Side-chain changes in an antibody Fv modelled against a Paenibacillus DUF4183 domain-containing protein

The starting design is an antibody Fv that sits mainly on loops of its target, a DUF4183 domain-containing protein from Paenibacillus. All structures and outcomes here are computed predictions of binding, not measurements. Residues are numbered sequentially along each chain.

Target: MIQRYFFIPSIDVTLSEEWRLSAGQFTDDSGKTIERFQSVGKKGYYNLFINGVIQAGGLFDVSKDALYIKRTGTTILAGTPIIIESIKIKAYIV

Starting design: VH: EVQLVESGGGLVQPGGSLRLSCAASGFTISNYFIHWVRQAPGKGLEWVASIYAQYNIIYYADSVKGRFTISADTSKNTAYLQMNSLRAEDTAVYYCARPAYYRYRTSLAAAYWGQGTLVTVSS VL: DIQMTQSPSSLSASVGDRVTITCRASQSIGSGLAWYQQKPGKAPKLLIYSVSRLQSGVPSRFSGSRSGTDFTLTISSLQPEDFATYYCQQIFEYPWTFGQGTKVEIK

In silico complex, binder last:
Amino acid sequence: MIQRYFFIPSIDVTLSEEWRLSAGQFTDDSGKTIERFQSVGKKGYYNLFINGVIQAGGLFDVSKDALYIKRTGTTILAGTPIIIESIKIKAYIV
Amino acid sequence: EVQLVESGGGLVQPGGSLRLSCAASGFTISNYFIHWVRQAPGKGLEWVASIYAQYNIIYYADSVKGRFTISADTSKNTAYLQMNSLRAEDTAVYYCARPAYYRYRTSLAAAYWGQGTLVTVSS
Amino acid sequence: DIQMTQSPSSLSASVGDRVTITCRASQSIGSGLAWYQQKPGKAPKLLIYSVSRLQSGVPSRFSGSRSGTDFTLTISSLQPEDFATYYCQQIFEYPWTFGQGTKVEIK
Repeated sequence: MIQRYFFIPSIDVTLSEEWRLSAGQFTDDSGKTIERFQSVGKKGYYNLFINGVIQAGGLFDVSKDALYIKRTGTTILAGTPIIIESIKIKAYIV
Repeated sequence: EVQLVESGGGLVQPGGSLRLSCAASGFTISNYFIHWVRQAPGKGLEWVASIYAQYNIIYYADSVKGRFTISADTSKNTAYLQMNSLRAEDTAVYYCARPAYYRYRTSLAAAYWGQGTLVTVSS
Repeated sequence: DIQMTQSPSSLSASVGDRVTITCRASQSIGSGLAWYQQKPGKAPKLLIYSVSRLQSGVPSRFSGSRSGTDFTLTISSLQPEDFATYYCQQIFEYPWTFGQGTKVEIK
């Protein structure tokens, strides 16, 4: 099961320290604000896209309440789409 | 020329509904955040709702969540604010606004504003 | 929610005076601070975005600065057309919030 979450920063954000971005700042595919990110369990994972570019998994963490983007010294410009894709994997035997 | 024109304000009783329009010209409305900001008579500014139609991103102030619906119609180049279950405290001039072209900007602060439309909620 | 506390609520000054208006955020907002001018019966006008950057067409007598969570709008030499109410706004996170406003009256 795939869920997508969208955020566009209104200001430039320089990653001089870890940036905690609350889940409440994101919207889902229907354009509605969310309270929490979907848990993906042990076998699932999250993708983070910044300006359409997938980010290495070591550069961010996702909890139910927030996205954490690690300190890199780079700047994310205002208007840049930030997209989280949560991927919950289940295998069914039929 | 960038222009925003609000319409649809008027007198309405508590519990009633109104739909405000924000007609855009000189730009494509879906390519920018469109903000609704209101100002009660003699009071300060209050952000109400925002939409970025290209990405289907929508935000509401807590005071209007569940009662107001922001939308955009790209074919009419117009944003809307559907206001239901209106209360006396919703009485205000309602402005729509958008940021400047951000190619040279580091902020989405509201640079272009309409002239506002008055909504009065009174018995 | 981030509260923006603006002070003073009003002030009177003479043409040529240096005027300072302060806005305090209840938490860090980075560069997410804008200043607006509003004259009676008119829509707000953006003066300053990103703390200190002047919007196009705004006179250079306006400036903005920051110390921690305290933000300052300065008018270096007040002009008759600067009679207005000034608002700060944070756009760091939703919900976006404004200060309560500062009315500047020319004495």

VH Phe33, Tyr52, Tyr55 and Ile57 gather around target Ile8, with Tyr55 also reaching target Pro81 and Ile57 reaching target Phe6. VH Asn56 and Tyr59 hydrogen bond to the backbone of target Asp29 and Gln25, respectively. In CDR-H3, Thr106 rests on target Asp12, and Leu108 makes a backbone-to-backbone hydrogen bond with target Ser10. VL Ile91, Phe92 and Trp96 cover target Ser10 and Ile11, while the backbone of VL Tyr94 bonds to target Gln25.

1. VH N56D + VL G32S gives a predicted loss. In the starting design, Asn56 of CDR-H2 bonds to the backbone of target Asp29, and Gly32 of CDR-L1 grazes target Ile11. The candidate has no reliable pose, so its contacts are unknown. Aspartate would bring a negative charge near an acidic loop, and serine might crowd Ile11, but the two effects cannot be separated.

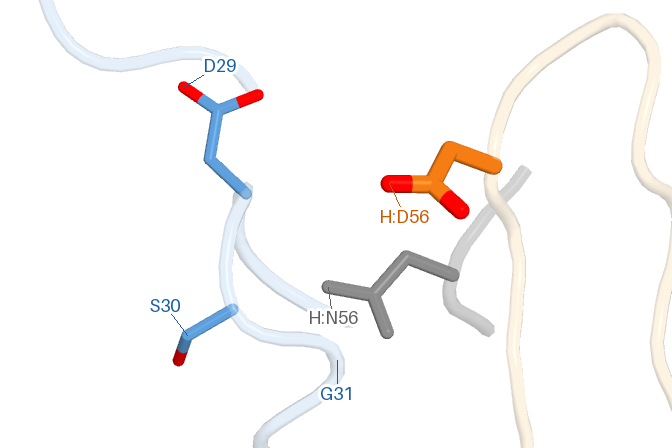
VH N56D beside target Asp29, Ser30 and Gly31, with the old side chain in gray, the new one in orange and target residues in blue. Here and below, any dashes link polar atoms that lie close in one sampled model; the text counts only contacts that most of the models share.

2. VH Y102F leaves the modelled interface essentially unchanged. Neither tyrosine nor phenylalanine keeps a stable contact with the target from this CDR-H3 position, so the hydroxyl appears dispensable. The starting design remains the current lead.

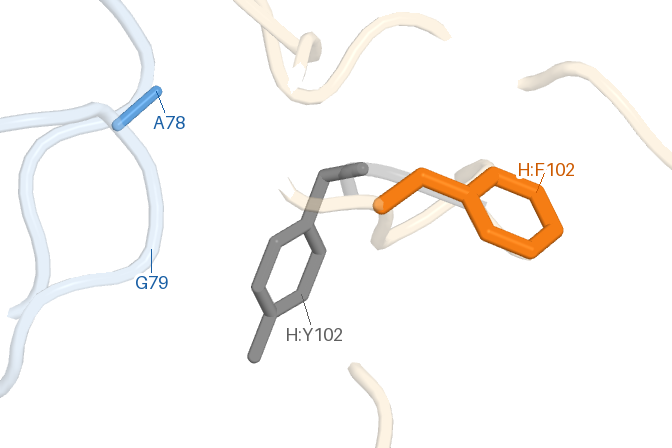
VH Y102F with target Ala78 and Gly79.

3. With VL G32L, the modelled interface deteriorates sharply. Glycine lies just within reach of target Ile11, and leucine might seem a natural hydrophobic partner for that residue, yet the complex no longer settles into a dependable pose. There may be no room for a side chain, or CDR-L1 may need a backbone shape that glycine adopts most easily.

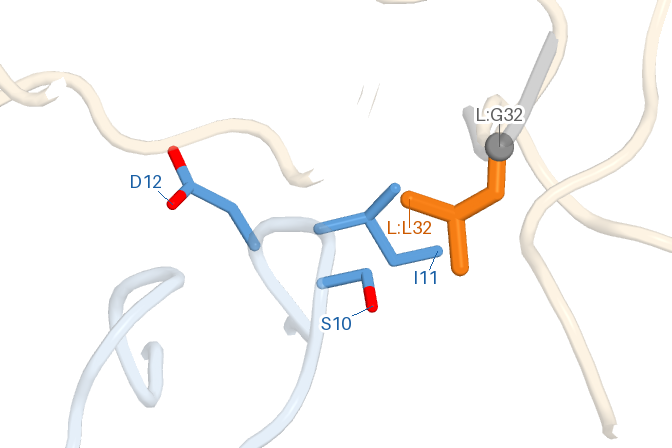
VL G32L laid onto the earlier design's pose, with target Ser10, Ile11 and Asp12.

4. VL G32Y produces a large predicted loss. The light contact between glycine and target Ile11 again gives way to an uncertain pose. Since a flat aromatic ring fares as poorly as a branched aliphatic group, the likely problem is the presence of a bulky side chain, whatever its chemistry.

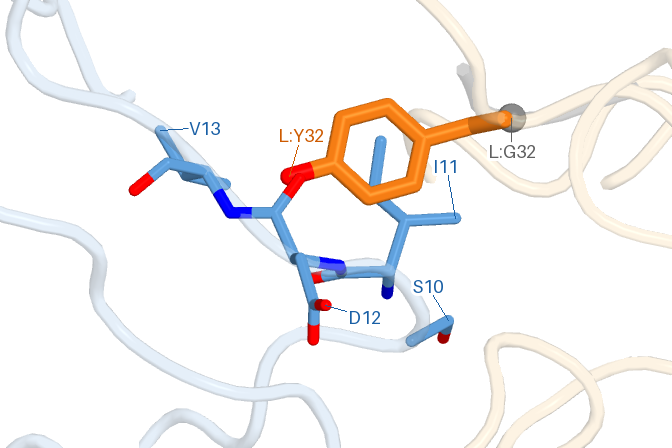
VL G32Y laid onto the earlier design's pose, with target Ser10, Ile11, Asp12 and Val13.

5. The modelled interface deteriorates with VH F33W + I58K. In the current lead, Phe33 of CDR-H1 lies against target Ile8, while Ile58 of CDR-H2 only brushes target Thr27, Gly31 and Thr33. The candidate cannot be placed with confidence. The larger indole could disturb the cluster around Ile8, although this pairing does not show which change is responsible.

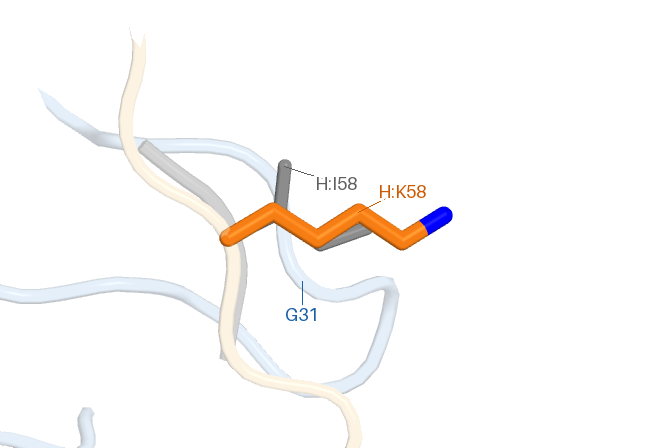
VH I58K beside target Gly31.

6. VL G32M + I91N brings a large predicted loss and no trustworthy pose. Methionine adds bulk where glycine skims target Ile11, and asparagine replaces a nonpolar CDR-L3 side chain that contacts target Ser10 and Ile11. Other bulky residues at VL 32 do comparable harm alone, so the result says little about Asn91.

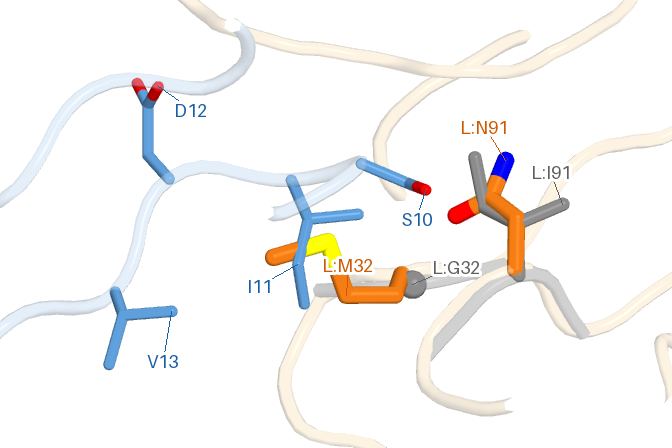
VL G32M + I91N laid onto the earlier design's pose, with target Ser10, Ile11, Asp12 and Val13.

7. For VH L108I + VL E93I, the prediction holds level. VH Ile108 keeps both the packing and the backbone bond with target Ser10, as suits an interaction that relies partly on the main chain. VL Ile93, in CDR-L3, packs against target Gln25, which glutamate scarcely reaches, and VL Tyr94 now does so too. The backbones of VL Ile91 and Phe92 gain hydrogen bonds to Ser10, while Ile91 loses its packing there. These rearrangements yield no net benefit, and the current lead stands.

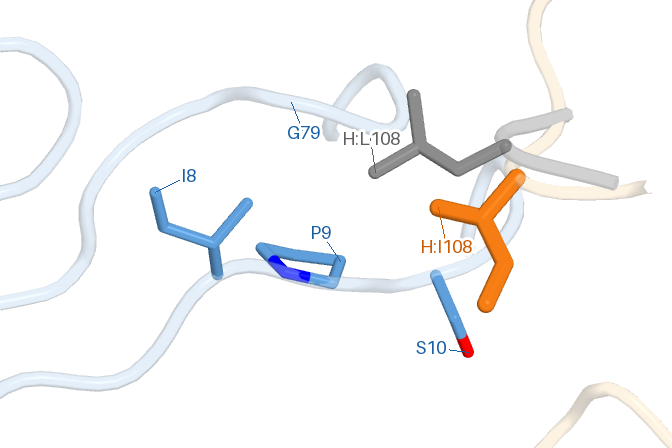
VH L108I with target Ile8, Pro9, Ser10 and Gly79.

8. VL E93H makes no appreciable difference to the modelled interface. Histidine turns the marginal contact of glutamate with target Gln25 into firmer packing. As with isoleucine, removing the negative charge and covering Gln25 seem insufficient for a gain.

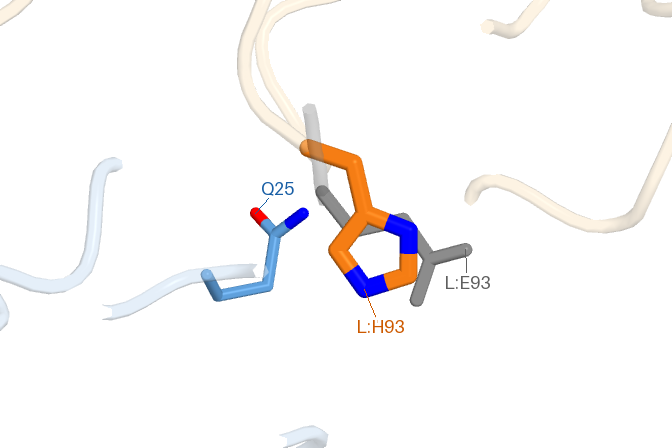
VL E93H beside target Gln25.

9. VH Y55N is predicted to be neutral. Tyrosine spans target Ile8 and Pro81, whereas the smaller asparagine only grazes Ile8, and neighbouring VH Asn56 loses its bond to the backbone of target Asp29. These contacts therefore appear expendable, perhaps because other VH residues still surround Ile8. The change is not retained.

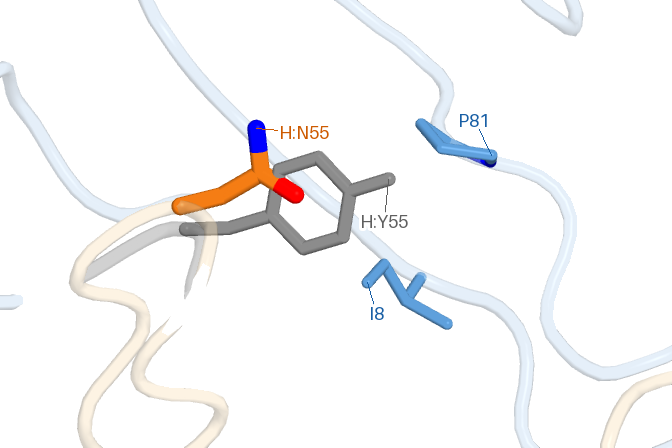
VH Y55N with target Ile8 and Pro81.

10. With VL E93Y, the modelled interface improves markedly. Where glutamate barely reaches target Gln25, tyrosine packs against Gln25 and Leu21 and hydrogen bonds to Trp19 and the backbone of Arg20. A long aromatic side chain with a polar tip can apparently bridge from helical Gln25 to the target strand holding the other three residues, which neither isoleucine nor histidine does. Elsewhere, VH Ile58 gains a backbone-to-backbone bond with target Gly31, VH Leu108 reaches target Ala78, and VH Tyr59 stops packing on Gln25. This candidate becomes the current lead.

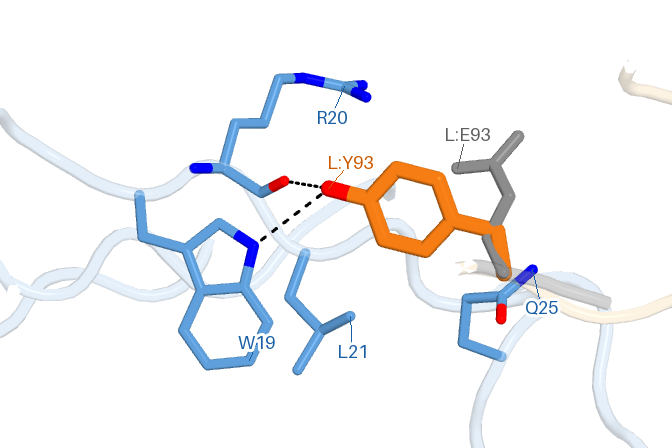
VL E93Y with target Trp19, Arg20, Leu21 and Gln25.

11. VL F92L + Y94F gives neither a predicted gain nor a loss. Leucine takes over the nonpolar contact with target Ile11, and Phe94 preserves the bond to target Gln25, which comes from the backbone and needs no hydroxyl. VL Tyr93 loses its bond to the backbone of target Arg20 without evident cost. The current lead is kept.

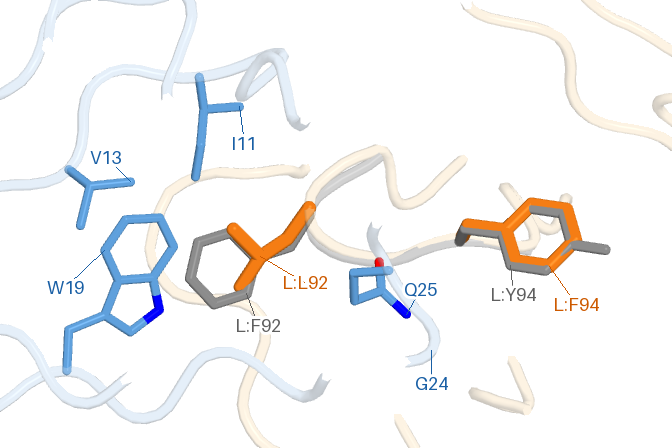
VL F92L + Y94F with target Ile11, Val13, Trp19, Gly24 and Gln25.

12. A predicted gain follows VL G30R. Glycine at this CDR-L1 position has no lasting target contact, but arginine packs against target Val13 and hydrogen bonds to the backbone of target Thr14. Its long aliphatic stem and hydrogen-bond donors seem well matched to a strand offering both a nonpolar side chain and accessible backbone. VH Leu108 loses contact with target Ala78. The change joins VL E93Y in the current lead.

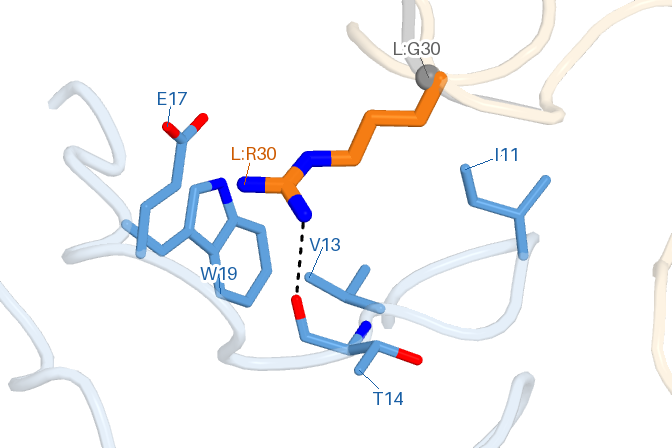
VL G30R with target Ile11, Val13, Thr14, Glu17 and Trp19.

13. The modelled interface is indifferent to VL Q55E. This CDR-L2 position makes no consistent target contact as glutamine or glutamate, so the added charge probably has little to act on. The change is set aside.

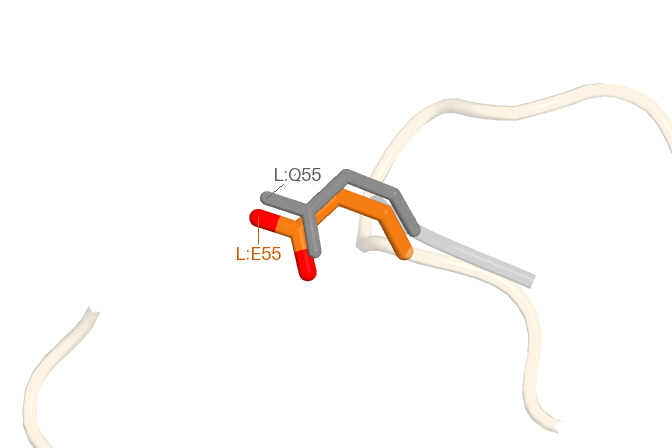
VL Q55E, with no target residue close enough to be drawn.

14. With VH I58K + A110L, the modelled interface improves. Lys58 retains the backbone-to-backbone bond with target Gly31, position 110 of CDR-H3 stays out of steady contact, and VH Leu108 regains target Ala78. The direct contacts do not explain the gain. Lysine might complement nearby target Asp28 and Asp29, or leucine might support CDR-H3, but neither is tested alone. The result also casts suspicion on F33W in candidate 5, although the background differs. Both changes enter the current lead.

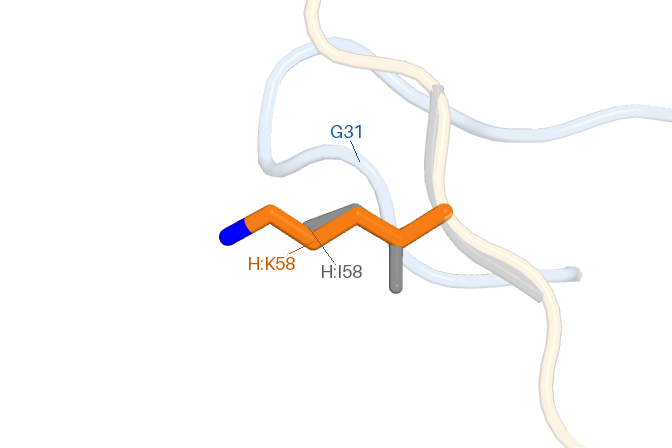
VH I58K beside target Gly31.

15. VL Y94D leads to a predicted loss. The backbone bond to target Gln25 survives, so the contacts give no direct explanation. Because phenylalanine is tolerated here in candidate 11, losing the ring or introducing a charge is a likelier cause than losing the hydroxyl. The change is dropped.

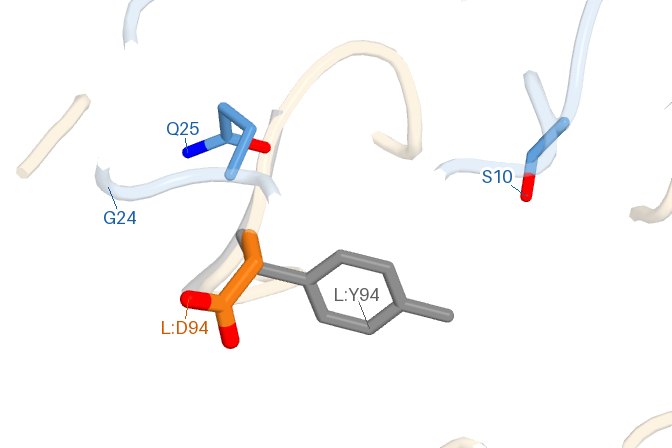
VL Y94D with target Ser10, Gly24 and Gln25.

The best design overall is candidate 14, carrying VH I58K + A110L and VL G30R + E93Y. It has a confidently modelled interface and a large predicted gain over the start.

Final design: VH: EVQLVESGGGLVQPGGSLRLSCAASGFTISNYFIHWVRQAPGKGLEWVASIYAQYNIKYYADSVKGRFTISADTSKNTAYLQMNSLRAEDTAVYYCARPAYYRYRTSLALAYWGQGTLVTVSS VL: DIQMTQSPSSLSASVGDRVTITCRASQSIRSGLAWYQQKPGKAPKLLIYSVSRLQSGVPSRFSGSRSGTDFTLTISSLQPEDFATYYCQQIFYYPWTFGQGTKVEIK

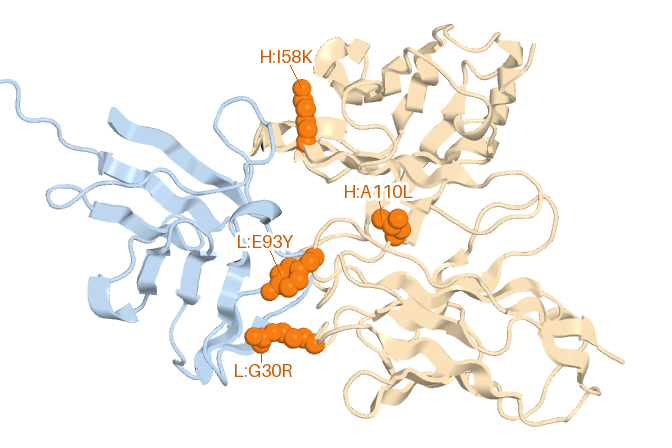
The final complex, with the target in pale blue, the binder in pale orange and side chains that differ from the start as orange spheres.

Against this target, the predictions favor keeping the nonpolar VH cluster around target Ile8 and the cover that VH Leu108 and CDR-L3 give to target Ser10 and Ile11, then extending toward the adjacent strands. The clearest gains come from tyrosine at VL 93, reaching target Trp19, Arg20 and Leu21, and arginine at VL 30, reaching target Val13 and Thr14. VH Lys58 and Leu110 are favored as a pair. The models prefer glycine at VL 32 and an aromatic ring at VL 94, while tolerating the changes tried at VH 55, VH 102 and VL 55. They argue against bulk at VL 32 and aspartate at VL 94 and, less certainly, against tryptophan at VH 33.